The target is a DJ-1/PfpI domain-containing protein from Actinomycetes, possibly a single domain of it. Its binding site combines a helical surface with a short stretch of strand and nearby loops.

Target sequence: MSLTGRTIAVLAGEGYQELELWYPVLRAREAGADVAVVTSAPSGVDSHLGYPLIPVGQDTEPSRFDAVVVAGTVTGVPALSDAQTALLRAAEADAKPIYTIGTAGEIAAAGARRFASADALPELMRALVSDLSQ

Starting minibinder, 91 residues: SEEEEIEALVEFAEGMSKEEAEQYLQGLIKIPRKKFKKIFEGILEELLEGEDREFRSIDRYLEKLMKINKLERILEKVKKKLEKRFKKRKR

Structure prediction before any mutation:
Amino acid sequence: MSLTGRTIAVLAGEGYQELELWYPVLRAREAGADVAVVTSAPSGVDSHLGYPLIPVGQDTEPSRFDAVVVAGTVTGVPALSDAQTALLRAAEADAKPIYTIGTAGEIAAAGARRFASADALPELMRALVSDLSQ
Amino acid sequence: SEEEEIEALVEFAEGMSKEEAEQYLQGLIKIPRKKFKKIFEGILEELLEGEDREFRSIDRYLEKLMKINKLERILEKVKKKLEKRFKKRKR
């Protein structure tokens, strides 16, 4: 229903699947969340369509996020940076929801909910809203 | 169904040479990629102008993007199947 007051981290690597990143970002913002996109490279990453994503200086301190979403790539398992890995491990330690899409499902993350492809993105968002409304 | 669409395209392209089929599919894959970029640029323009306040607008754009992404995935599967079939033809 609403994500007002919630903070979501969406992780992206080089070659990220464009829709697997932007669908959660746009839907979460639409629902009222503060969304931080955390790229594997500080200078930014390109999507599988060649569209650049350059991060702005955002607070990526792991404790600020209520949930973590990991976008996949079209070529394989995303190679997470140390900062992205720290976000995942903090979410695991705090029993916060983790959602993976596509190739990101191969990343080891205890308790993660895995969604096979972009076709499942509406279901992922329904699960995220439900999980954070409890 | 998606599998029926994949097989129909594979059957059609099998009638071509390997080089013709590769060029044909490269052209087809570029279409959904161009459409995705165009629609997504429209979303960004509305966000920058503050005109995305109506959630129904975002729904329509995201639905279009999901359909285009599905077409891209289908064409990549056709490409992979054709590559396998052309390898078998050499034998």

The binder meets the site mainly through its second and third helices. Each candidate adds mutations to the best binder so far, called the template. All structures and mutation effects here come from computer prediction, not measurement.

## Candidate 1

What do F40I in helix 2 and D59W in helix 3 do?

Result: The modelled interface deteriorates, leaving no reliable pose. In the template, F40 rests against the target's W22 and Y51, and D59 forms a salt bridge with target R27. Losing either the aromatic ring or the charge pair could be responsible.

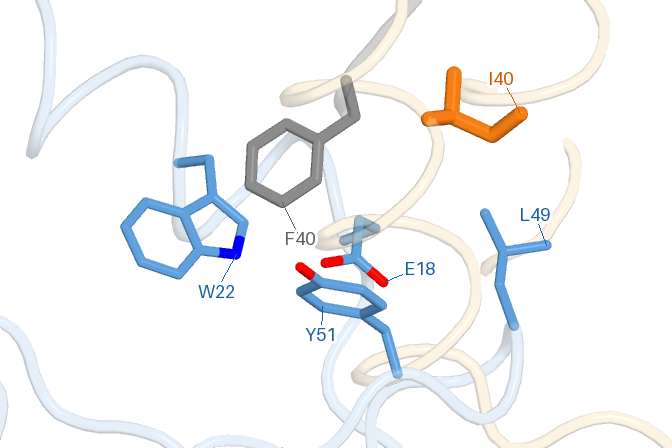
F40I overlaid on the template's pose near target W22 and Y51, with the old side chain gray, the new one orange and target residues blue. Dashes in these pictures mark polar contacts in a single prediction; a bond that most other predictions lack is treated as absent in the text.

## Candidate 2

How does the binder fare with F36Y in helix 2 and N69K in helix 3?

Result: The pair is expected to reduce affinity. F36 lies against target E18 and L49, while N69 hydrogen-bonds to target Q17 and touches L19. An added hydroxyl or positive charge may fit poorly here, but the new contacts are uncertain.

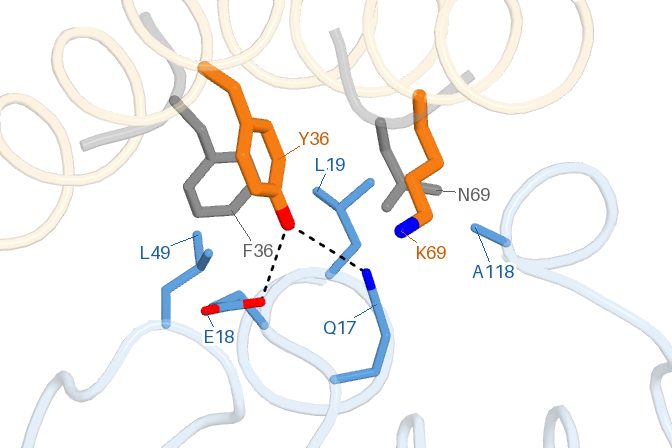
F36Y and N69K with target Q17, E18, L19 and L49.

## Candidate 3

What if S1G at the N-terminus accompanies L62F, M66K and E72D in helix 3?

Result: The modelled interface deteriorates, and the binder's placement is unclear. S1 has no stable contact, but L62 meets target Y23 and R27, M66 meets target L19, and E72 hydrogen-bonds to target H48. Putting a charged lysine beside nonpolar L19 is one of several possible costs.

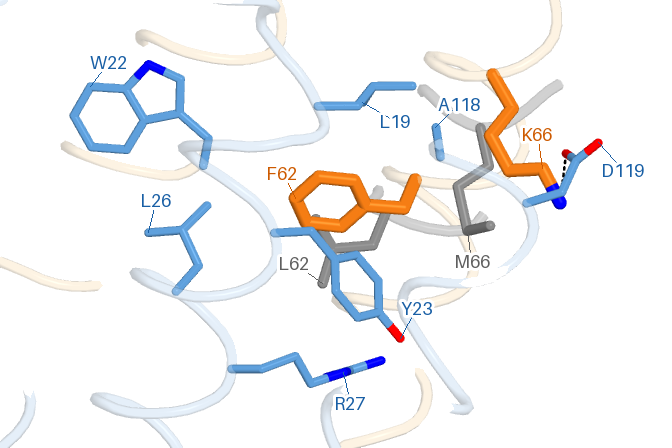
L62F and M66K with target L19, Y23 and R27.

## Candidate 4

What follows from D59W, L65V, M66W and E72W, all in helix 3?

Result: They are expected to reduce affinity. The mutations remove the acidic partners of target R27 and H48 and reshape two side chains covering target L19. Three tryptophans may crowd this face, though there is no dependable pose to confirm it.

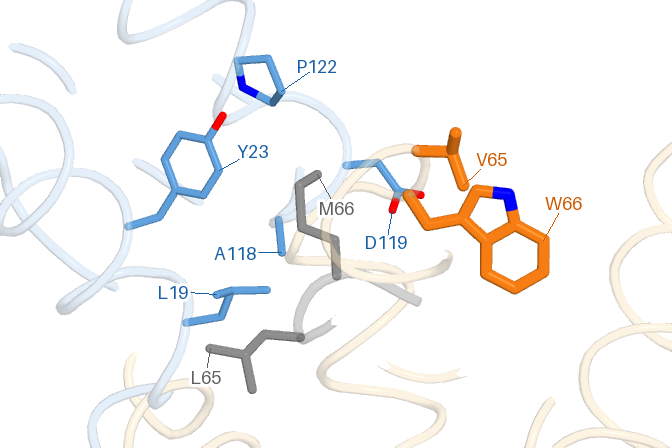
M66W and L65V overlaid on the template's pose near target L19, Y23 and A118.

## Candidate 5

How do L62R and R73E in helix 3 affect the interface?

Result: The modelled interface deteriorates. L62R brings charge to a leucine contact with target Y23 and R27, and R73E reverses the charge that pairs with target D119. Repulsion from R27 or D119 is plausible, but the binder cannot be placed with confidence.

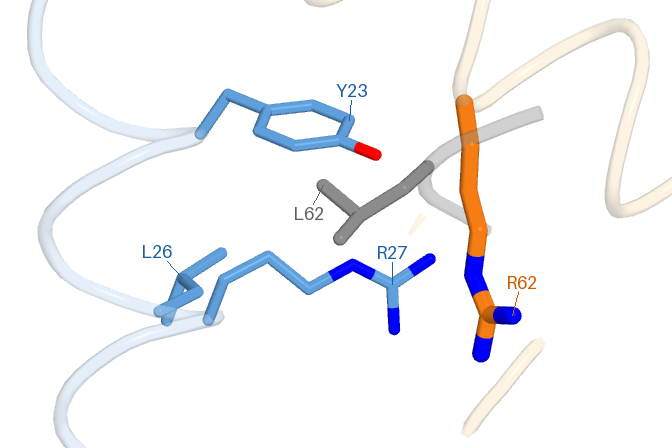
L62R overlaid on the template's pose near target Y23, L26 and R27.

## Candidate 6

What happens when D59W is paired with E72Y?

Result: This combination is expected to reduce affinity, and its pose is unresolved. Aromatic rings replace the acids that bond to target R27 and H48. Removing D59 also removes a like charge near target E30, but any relief appears insufficient.

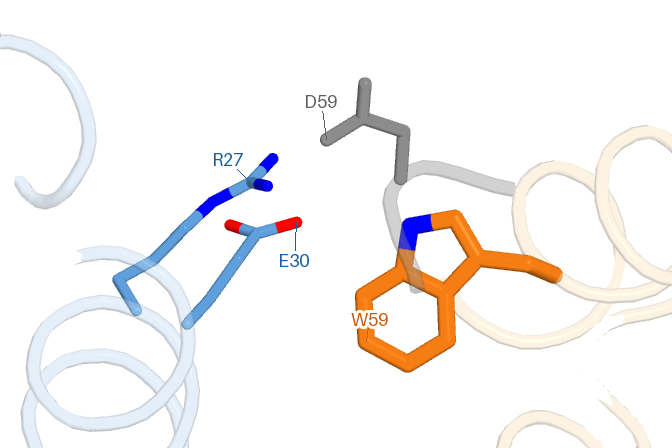
D59W overlaid on the template's pose beside target R27 and E30.

## Candidate 7

What is the effect of I58Y and M66E in helix 3?

Result: The modelled interface deteriorates. I58 sits against target E30, and M66 against target L19. Tyrosine may be too bulky, or glutamate too polar for a leucine neighbour, though neither new side chain can be reliably located.

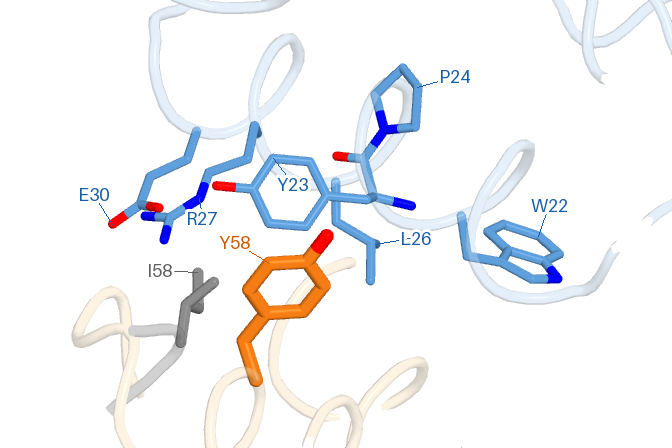
I58Y with target Y23, L26, R27 and E30.

## Candidate 8

Do L62K and R73H change the prediction?

Result: Together they are expected to reduce affinity, with no clear binding geometry. Lysine would bring positive charge near target R27, while the shorter, mostly neutral histidine is unlikely to preserve the salt bridge to target D119.

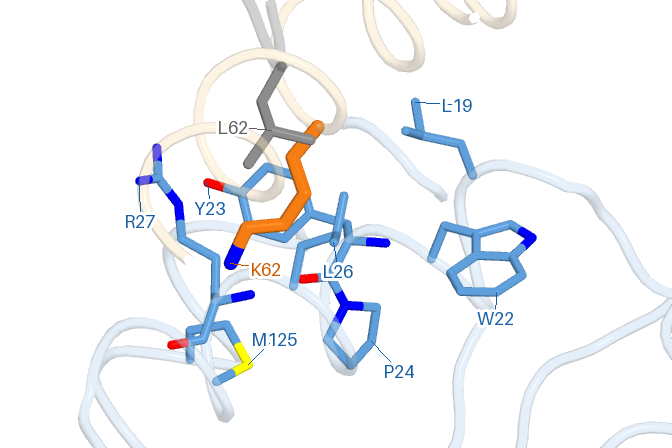
L62K overlaid on the template's pose near target Y23, L26 and R27.

## Candidate 9

What about L44V in helix 2 together with L62D?

Result: The modelled interface deteriorates and yields no trustworthy pose. L44 makes no consistent target contact, although it could support the binder's fold. Aspartate might complement target R27, but it gives up the nonpolar surface that L62 offers target Y23.

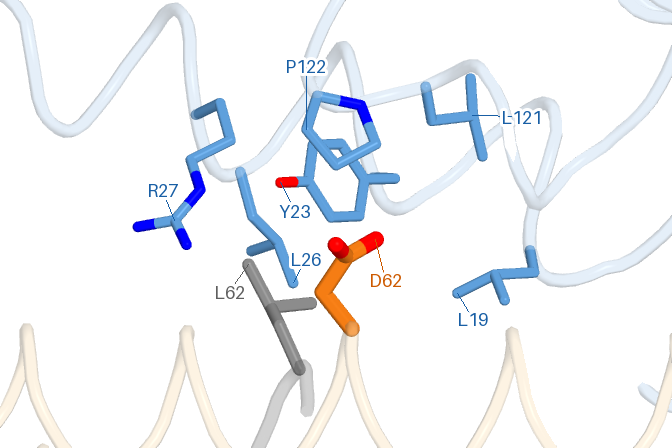
L62D overlaid on the template's pose near target Y23, R27 and P122.

## Candidate 10

What comes of I29K in helix 2, R56S in the following loop, and L62W and N69Y in helix 3?

Result: The modelled interface improves, and this candidate becomes the template. W62 keeps leucine's contact with target Y23 and reaches P122 in place of R27. Y69 lies against target Q17 and A118, replacing asparagine's Q17 hydrogen bond and L19 contact. K29 gains a contact with target H48, while position 56 still has no regular partner.

The binder also shifts. Its P32 now touches target L49, R33 hydrogen-bonds to that residue's backbone, and I58 meets target Y23. It loses the M66 contact with target L19, the E72 hydrogen bond to H48 and the R73 salt bridge to D119. The larger rings may help by reaching target A118 and P122, but no mutation is tested alone.

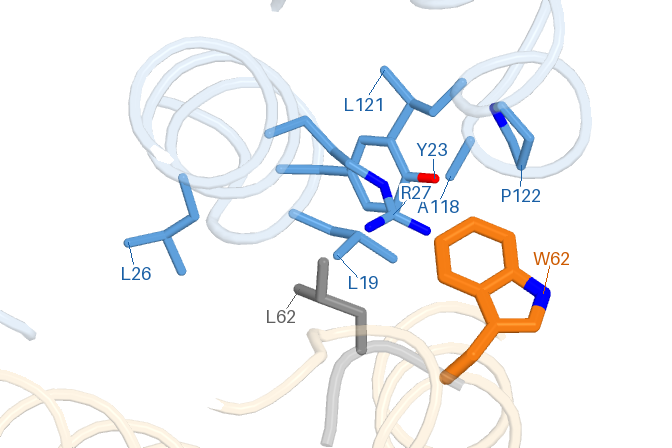
L62W with target Y23, R27, A118 and P122.

## Candidate 11

How does this template respond to K29D, R33G, I58V and E72R?

Result: The modelled interface deteriorates sharply, and the pose becomes uncertain. In the template, K29, R33 and E72 between them engage target H48, L49 and V74, while I58 meets target Y23 and R27. Two charge reversals and two smaller side chains probably disturb several contacts at once, and glycine may also loosen helix 2.

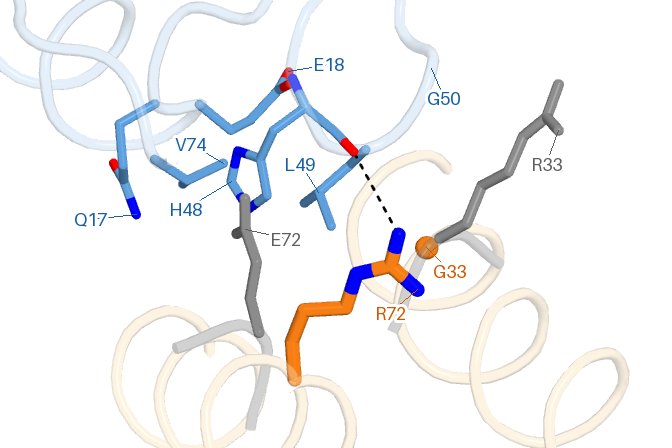
E72R and R33G with target E18, H48, L49 and V74.

## Candidate 12

What do E76A and K80H do farther along helix 3?

Result: They are expected to reduce affinity greatly. E76 rests on the target loop at V74 and T75, and K80 hydrogen-bonds to the T75 backbone. Shorter side chains may fail to reach this loop, though no firm pose emerges.

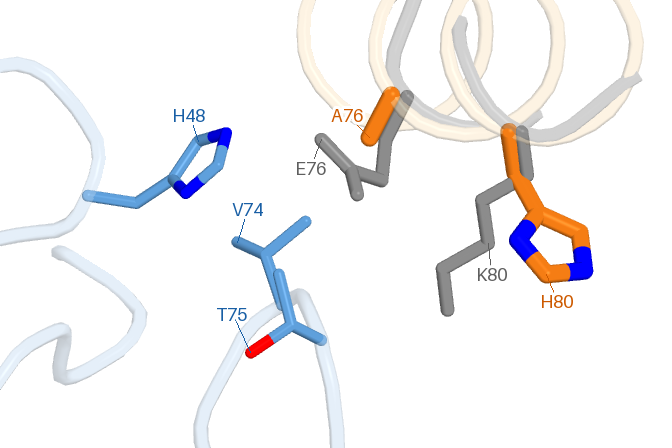
E76A and K80H overlaid on the template's pose near target V74 and T75.

## Candidate 13

What happens with P32L in helix 2 and S57G in helix 3?

Result: The pair is expected to enhance affinity greatly, and both mutations join the template. L32 touches target L49 as proline did, while G57 gives up serine's faint contact with target R27 and E30. Binder R33 gains a contact with target G50, and Y69 touches and hydrogen-bonds to target E20, although the hydrogen bonds to the target backbone at L49 and T75 disappear. Replacing proline may allow a more regular helix, but its effect cannot be separated from that of S57G.

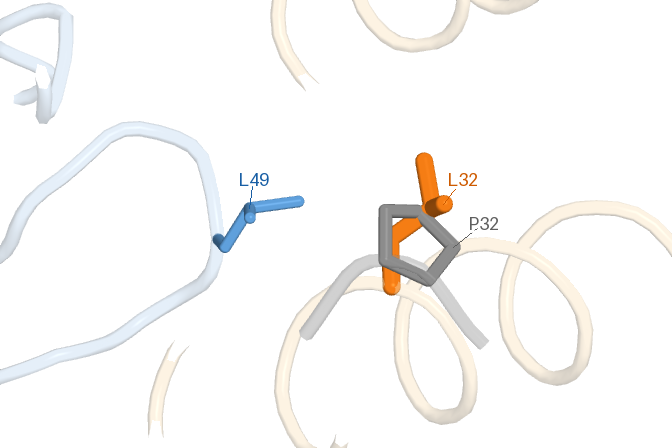
P32L beside target L49.

## Candidate 14

How do F55G in the loop and E72D in helix 3 play out?

Result: The modelled interface deteriorates markedly. Position 55 only grazes target E30 with either residue. E72 hydrogen-bonds to target Q17 and touches H48, L49 and V74, whereas the shorter D72 only hydrogen-bonds to H48, suggesting that reach matters.

Binder K29, L32 and W62 lose contacts with target H48, L49 and L19, respectively. New contacts from F36 and Y69 to target L19, and a salt bridge from K70 to target D119, apparently fail to compensate.

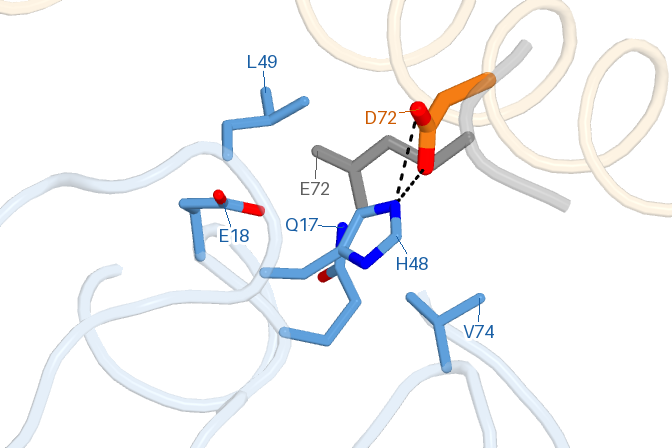
E72D with target Q17, H48, L49 and V74.

## Candidate 15

What if F55G comes with R33L in helix 2?

Result: The modelled interface improves, and both mutations are carried forward. L33 keeps arginine's contacts with target L49 and G50 and adds Y51, a largely nonpolar patch that plausibly suits leucine. G55 remains at the fringe of target E30.

Binder E41 now touches and hydrogen-bonds to target Y51, and I58 meets target R27. K29 and W62 stop packing against target H48 and L19, respectively, and Y69 loses its hydrogen bond to target E20. Since candidate 14 shares F55G, the contrast points to R33L as helpful, E72D as harmful, or both.

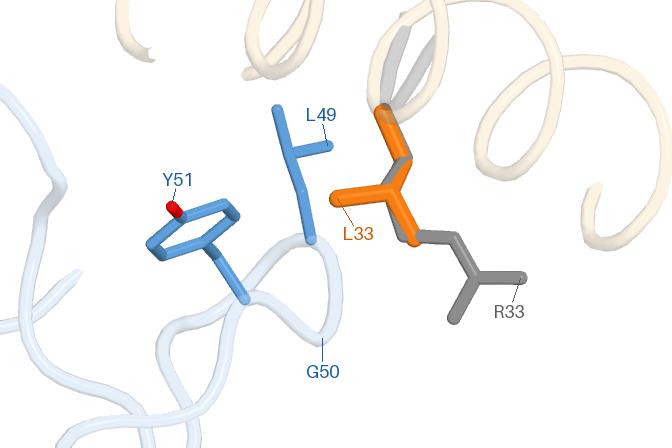
R33L with target L49, G50 and Y51.

## Candidate 16

What is the outcome of E72K and E76W?

Result: These mutations are expected to reduce affinity substantially, which the local contacts do not readily explain. K72 loses target V74 but keeps Q17, H48 and L49, and turns a like-charge encounter with E18 into a salt bridge. W76 retains target V74 and T75. The cost may lie elsewhere: binder I58 loses target R27 and D59 loses target Y23, even as Y69 gains contacts with target L19 and E20.

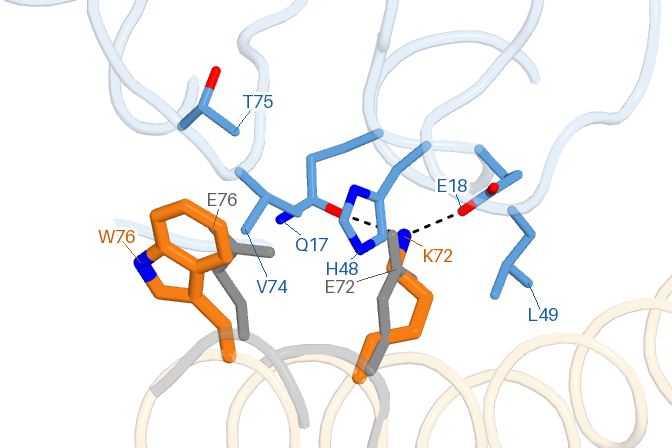
E72K and E76W with target E18, H48, V74 and T75.

## Candidate 17

How does the binder fare with L32M, F40L and L47I in helix 2, plus I58N?

Result: The modelled interface deteriorates severely, with no credible placement. In the template, L32 meets target L49, F40 meets target W22 and Y51, and L47 just brushes target L26. I58 nestles against target Y23, L26 and R27. Making that position polar or removing the F40 ring could each weaken the packing.

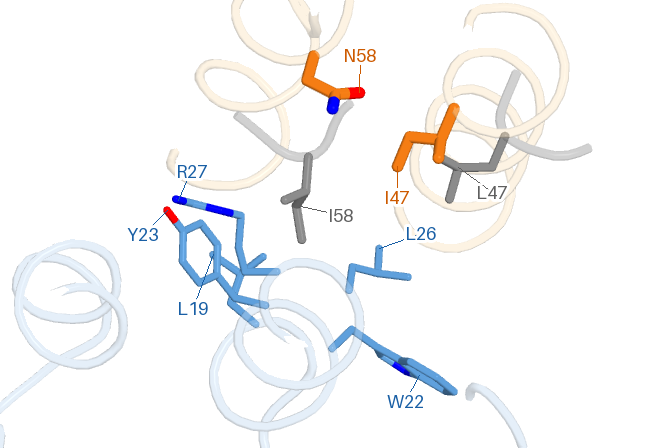
I58N and L47I overlaid on the template's pose near target Y23, L26 and R27.

## Candidate 18

What do K37F and E41I in helix 2 bring?

Result: They are expected to reduce affinity considerably. F37 lies against target Y51 as lysine did, but I41 loses both glutamate's hydrogen bond and its packing with that tyrosine. This suggests that Y51 benefits from a polar partner as well as nonpolar cover.

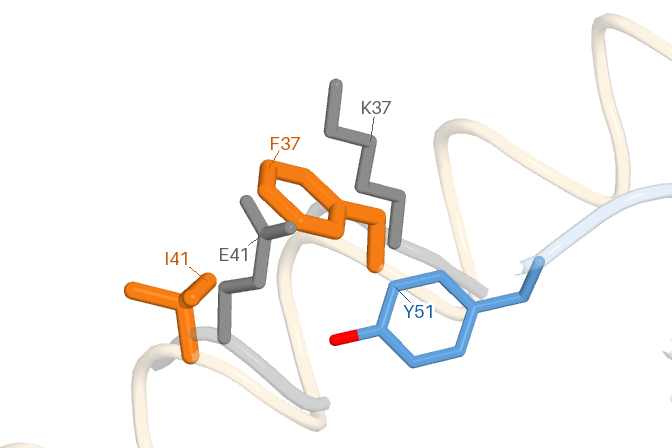
K37F and E41I beside target Y51.

## Candidate 19

What follows from L33V and F40Y?

Result: The modelled interface deteriorates sharply. V33 keeps target L49 but no longer reaches G50 or Y51, and Y40 keeps target W22 but loses Y51. Binder E41 also lets go of Y51, and D59 loses its hydrogen bond to target Y23, while F36 gains target L49. Uncovering Y51 is a likely cause.

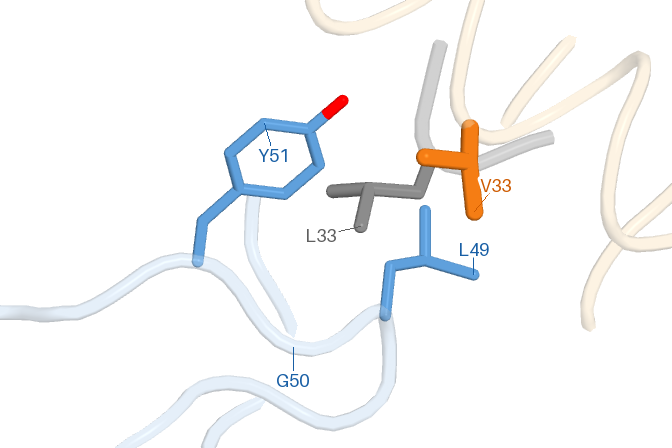
L33V with target L49, G50 and Y51.

## What does this target want from a binder?

The best design is candidate 15, which carries I29K, P32L, R33L, F55G, R56S, S57G, L62W and N69Y. Its interface is confidently predicted, and together these mutations are expected to enhance affinity greatly over the start.

Final sequence: SEEEEIEALVEFAEGMSKEEAEQYLQGLKKILLKKFKKIFEGILEELLEGEDREGSGIDRYWEKLMKIYKLERILEKVKKKLEKRFKKRKR

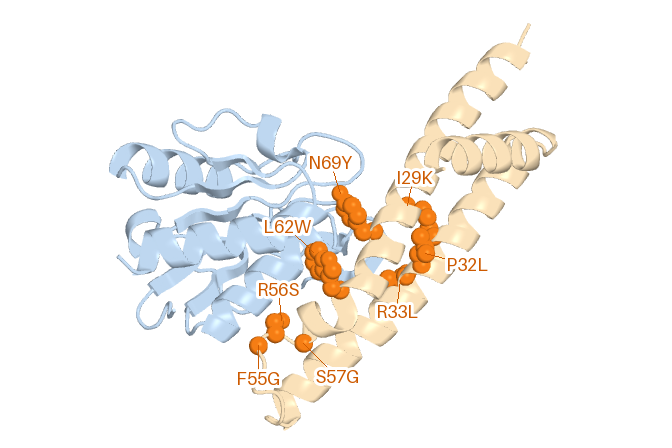
The final complex, with the target pale blue, the binder pale orange and side chains that differ from the start as orange spheres.

On helix 2, the predictions favor nonpolar cover for target L49, G50 and Y51: leucines at 32 and 33, and phenylalanines at 36 and 40, with F40 also meeting target W22. Long polar side chains complete this patch, with K37 against target Y51, E41 hydrogen-bonding to it, and K29 bonding to the target's H48 backbone.

On helix 3, they favor nonpolar I58 against target Y23, L26 and R27, and acidic D59 to bond with Y23 and R27. Large aromatics at 62 and 69 span the target from Y23 and Q17 to A118 and P122, while nonpolar L65 and M66 cover target L19 and A118. Glutamates at 72 and 76 supply the reach to target Q17, H48, V74 and T75.

The predictions disfavor charge at 62 or 66, tryptophan at 59, shorter side chains at 72 or 76, and changes that uncover target Y51. Even an added salt bridge can accompany a poorer modelled interface. Because every candidate combines mutations, these preferences for individual positions remain inferences.